The starting design is a 70-residue minibinder with two helices, set against a transcriptional regulator from Methanobrevibacter.

Target: MISKEEKLSLAAYVITSTYREKALTVLNENGTMIPKYIAEKCHVRSNHISKTLKELKTHDLIVCINEEAHKGRVYQITPLGCEIISLIPTIKGKTRTELNDLGEVEMK

Starting binder: NEEEDEEDEEERKLLKLAIKYLIIFIIIYIKELIEELIKEEDEEEIEEIIANIEEQIDQLKVNIKLLKNM

The binder's first helix lies along the target's helical stretch from K4 to T16 and also meets its K94 and T95. The second helix reaches the target's R45 and the region around L99 and L102. All structures and effects on binding here are a model's plausible estimates, not measurements.

## L14V

Q: Binder L14, in the first helix, rests against target K4 and L8. What does L14V do?

A: The predicted effect is negative. Valine keeps L8 but loses K4, probably because it is too short to span both.

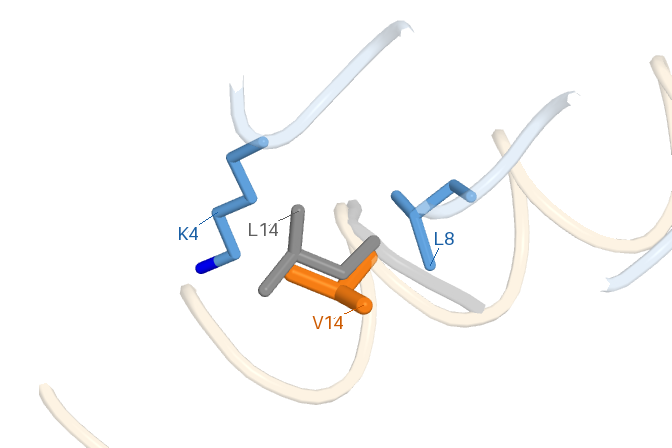
L14V beside target K4 and L8, with the old side chain gray, the new one orange and target residues blue. Throughout, dashed lines are the polar contacts of just the one model drawn; the text counts only contacts that most of the models share.

## L22G

Q: Further along that helix, L22 sits against target A12 and I15. How does L22G fare?

A: It is predicted to bind much more weakly, and the model cannot place it reliably. Glycine likely strips out a central hydrophobic contact and loosens the helix.

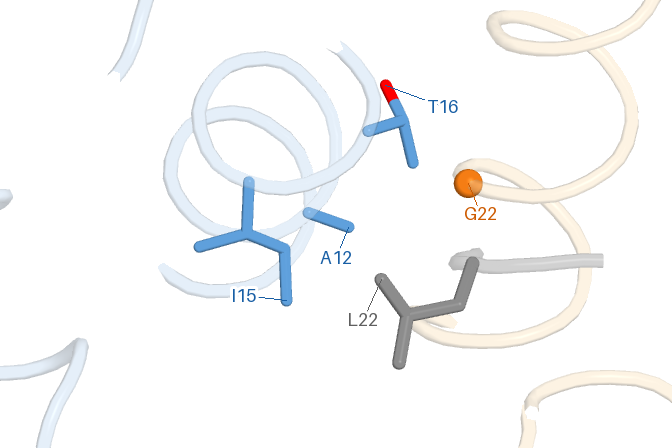
L22G with target A12, I15 and T16.

## E45R

Q: The binder's E45, in the second helix, forms a salt bridge with the target's R45. What follows from E45R?

A: The mutant is inferior by the score, and its placement is uncertain. Attraction between opposite charges presumably becomes repulsion between arginines.

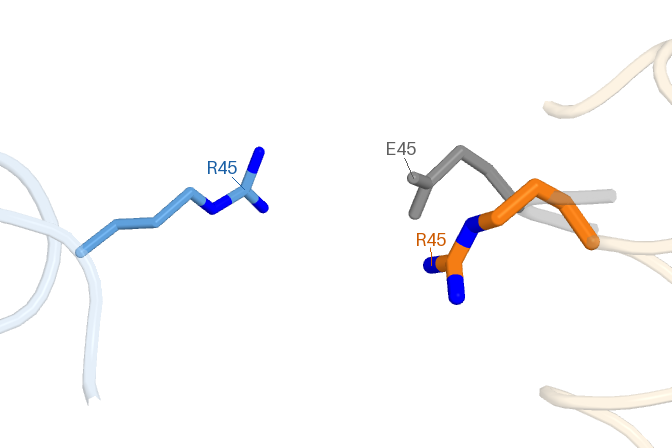
Binder change E45R near the target's R45.

## Q56Y

Q: Second-helix Q56 only grazes target T16. What happens with Q56Y?

A: Predicted binding is about the same. Tyrosine hydrogen-bonds to the backbone of T16, perhaps merely replacing a bond to water. The change is not kept.

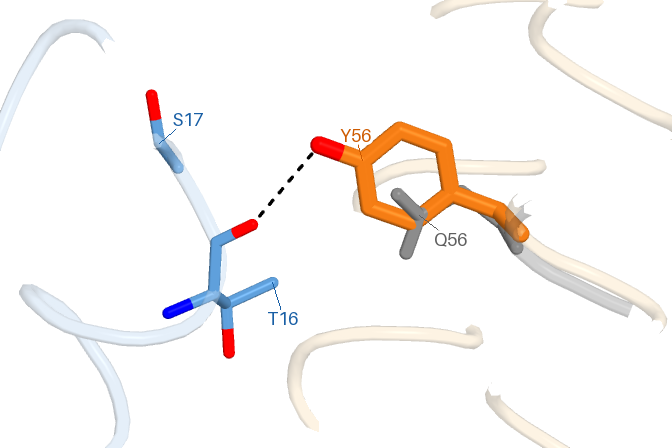
Q56Y with target T16 and S17.

## I19M

Q: First-helix I19 leans on target T95. What is the effect of I19M?

A: The predicted effect is negative, with no dependable binding arrangement. Flexible methionine may fill this space less firmly than branched isoleucine.

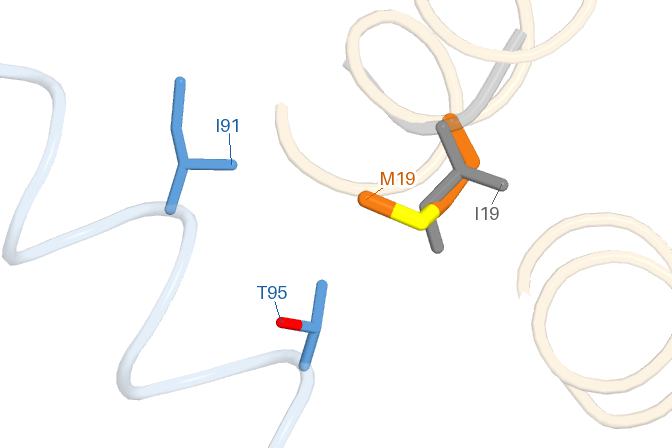
I19M with target I91 and T95.

## K65N

Q: Late in the second helix, K65 makes a salt bridge with target E104. How does K65N compare?

A: It is far inferior by the score, and the model is unsure where the binder sits. Short, neutral asparagine probably cannot replace lysine's reach toward this acidic region.

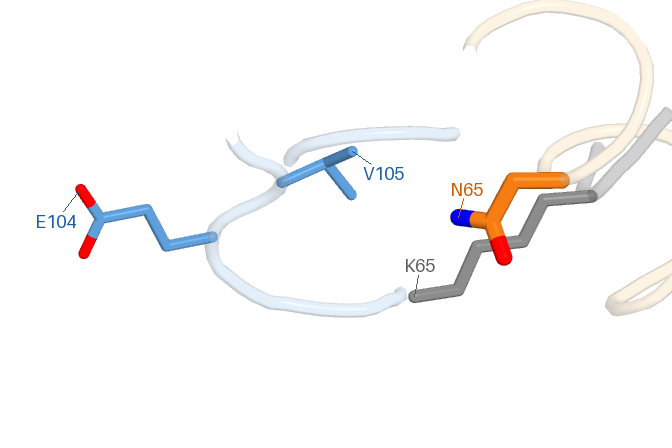
K65N with target E104 and V105.

## N63D

Q: Nearby N63 has no lasting contact with the target. What does N63D do?

A: The predicted effect is neutral, and the change is dropped. Aspartate also stays free of the target. Elsewhere, binder I26 meets target T16 and binder E32 pairs with target K51, without evident benefit.

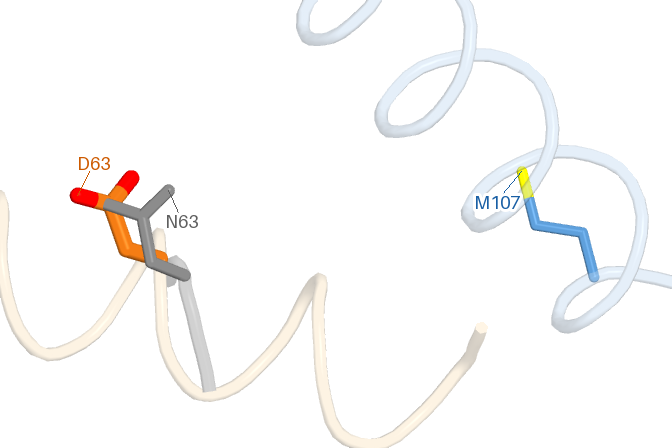
N63D with target M107.

## A18V

Q: First-helix A18 only brushes target L8, A12 and I91. What comes of A18V?

A: This mutant is predicted to bind more tightly and becomes the best design so far. Valine nestles against L8 and I91, apparently filling a hydrophobic gap that alanine leaves open.

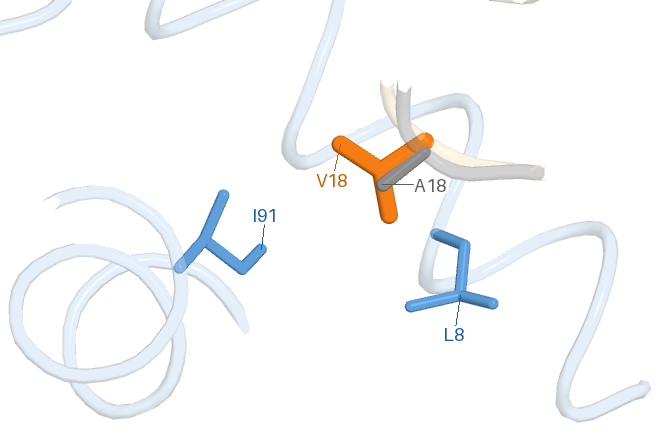
A18V with target L8 and I91.

## E48V

Q: Second-helix E48 hydrogen-bonds to target Y19 and forms a salt bridge with target R45. How does E48V fare?

A: Predicted binding is weaker. Valine holds no stable contact, and binder Y29 also loses target T16. This polar patch seems to need the carboxylate.

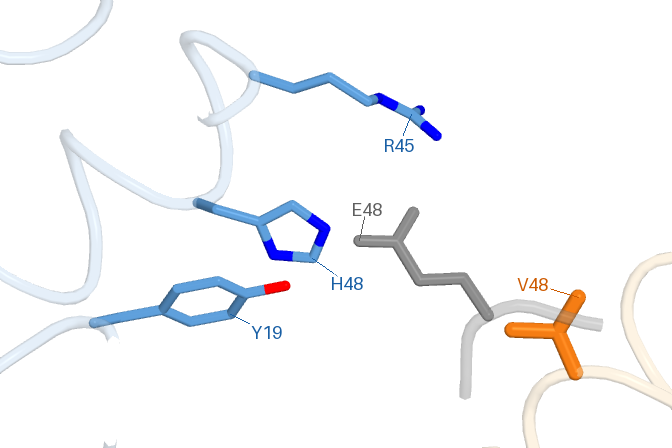
E48V with target Y19, R45 and H48.

## Y21F

Q: In the best design so far, first-helix Y21 lies against target S9. What does Y21F do?

A: The predicted effect is positive, so F21 is carried forward alongside V18. The ring now touches both L8 and S9. Without its hydroxyl, it may settle more easily against the nonpolar leucine.

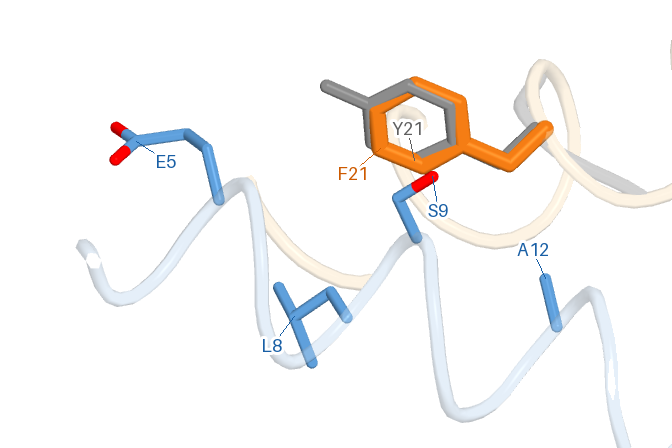
Y21F with target E5, L8, S9 and A12.

## L15V

Q: First-helix L15 rests on target K94. What happens with L15V?

A: The mutant is predicted to bind far more weakly. Valine still touches K94, and binder M70 gains target E98, but binder V18 loses target I91. A shorter side chain less suited to helices may shift the local fit, though the contacts hardly explain so large a drop.

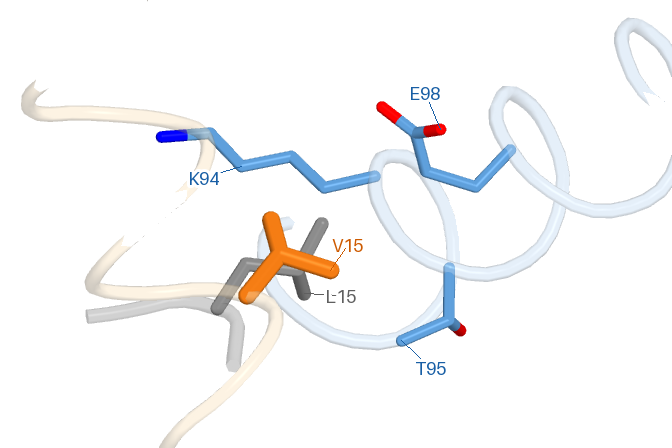
L15V with target K94, T95 and E98.

## N69I

Q: Near the end of the second helix, N69 touches target L102. How does N69I compare?

A: By the score, it is inferior. Isoleucine still touches L102, so the contacts leave the decline unexplained.

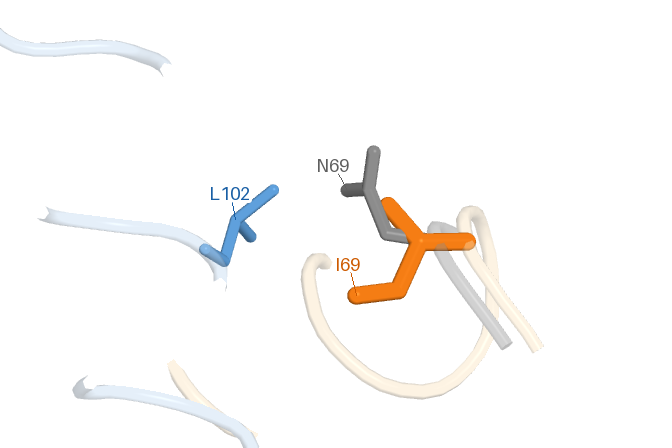
N69I with target L102.

## F21M

Q: Binder F21 lies across target L8 and S9. What follows from F21M?

A: The predicted effect is negative. Methionine keeps S9 but loses L8, and binder V18 parts from target I91. A rigid ring probably supports this hydrophobic cluster better than a flexible chain.

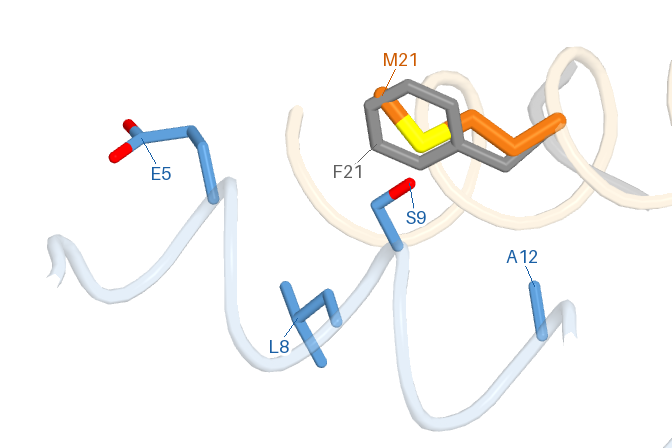
F21M with target E5, L8, S9 and A12.

## L15F

Q: Binder L15 remains against target K94. What does L15F do?

A: The score barely moves, and leucine stays. Phenylalanine covers K94, T95 and E98, but binder R12 loses its salt bridge to target E98, possibly offsetting the added surface.

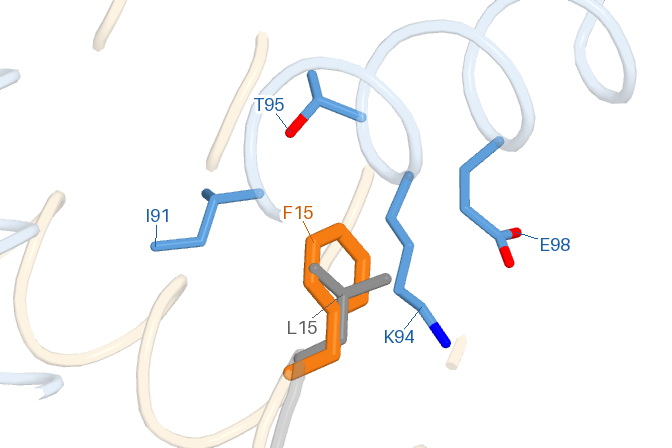
L15F with target I91, K94, T95 and E98.

## E55Y

Q: The binder's E55, in the second helix, makes no consistent contact with the target. How does E55Y fare?

A: It is superior by the score and joins V18 and F21 in the best design so far. Tyrosine makes no consistent contact either, and binder E11 stops resting on target K94. The contacts do not explain the gain; removing a charge from this very acidic binder might help.

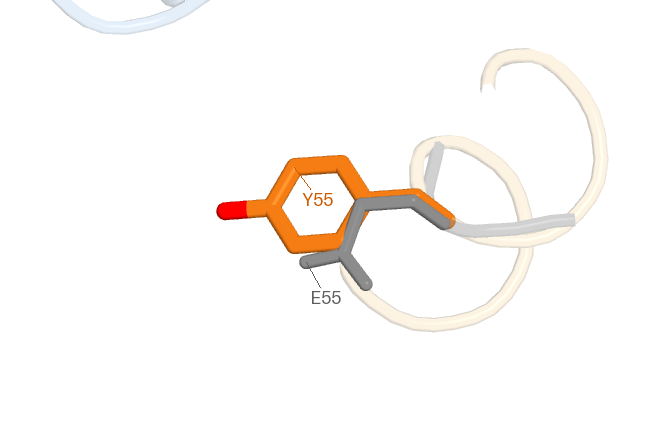
E55Y, with no target residue close enough to be drawn.

## L15F with Y55

Q: With Y55 in place, binder L15 still touches target K94. What does L15F do here?

A: The predicted effect is neutral, so leucine is retained. The ring again reaches K94, T95 and E98, this time with no loss elsewhere. That suggests the extra coverage itself is worth little.

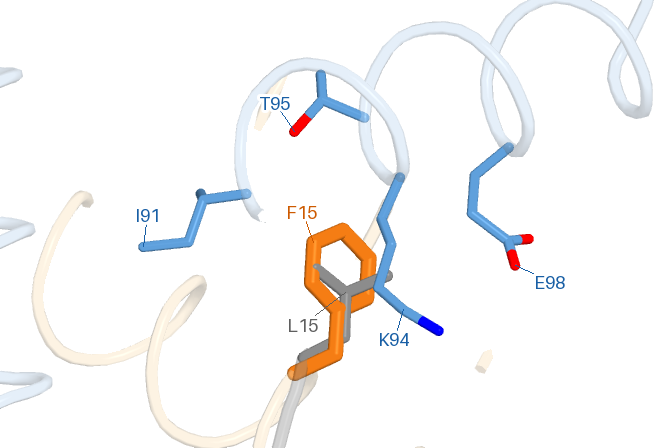
L15F in the Y55 design, with target I91, K94, T95 and E98.

## N69H

Q: Binder N69 still sits against target L102. What comes of N69H?

A: Predicted binding is essentially unchanged, and asparagine stays. Histidine keeps L102, while binder M70 gains target E98. Since isoleucine fares worse, this position may prefer a polar side chain.

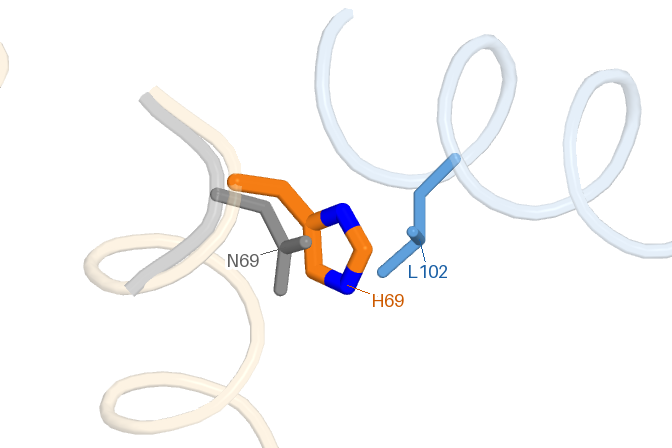
N69H with target L102.

## What this target wants

The best design overall carries A18V, Y21F and E55Y. It is far superior to the start by the score, and its interface is predicted with confidence.

Final binder: NEEEDEEDEEERKLLKLVIKFLIIFIIIYIKELIEELIKEEDEEEIEEIIANIEYQIDQLKVNIKLLKNM

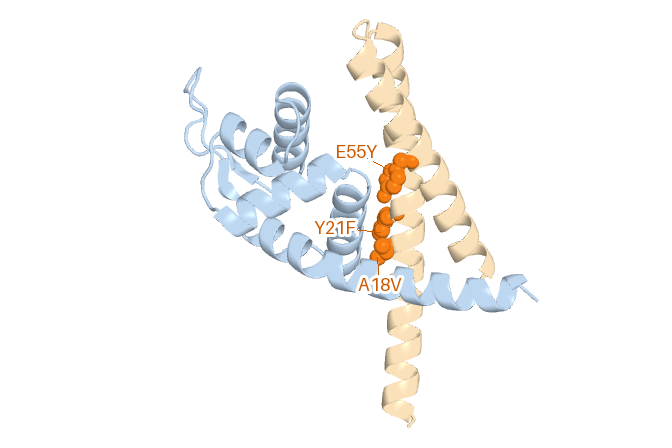
The whole final complex, with the target pale blue, the binder pale orange and side chains that differ from the start as orange spheres.

The predictions favor a hydrophobic first-helix face on target L8, A12, I15 and I91: leucine at binder positions 14 and 22, valine at 18 and phenylalanine at 21. Isoleucine is preferred to methionine at 19, and either leucine or phenylalanine suits 15, against target K94. Binder F25 and Y29 extend this face over target T16, though neither is varied.

On the second helix, the predictions favor glutamates at 45 and 48 facing target R45, and lysine at 65 near the target's acidic tail, where it finally pairs with E106. Asparagine or histidine suits 69, and tyrosine is preferred to glutamate at 55, for unclear reasons.

They disfavor shrinking the interface leucines, putting methionine at 19 or 21 or isoleucine at 69, and removing or reversing the charges at 45, 48 and 65. Extra contacts alone, as at 15 and 56, need not improve predicted binding.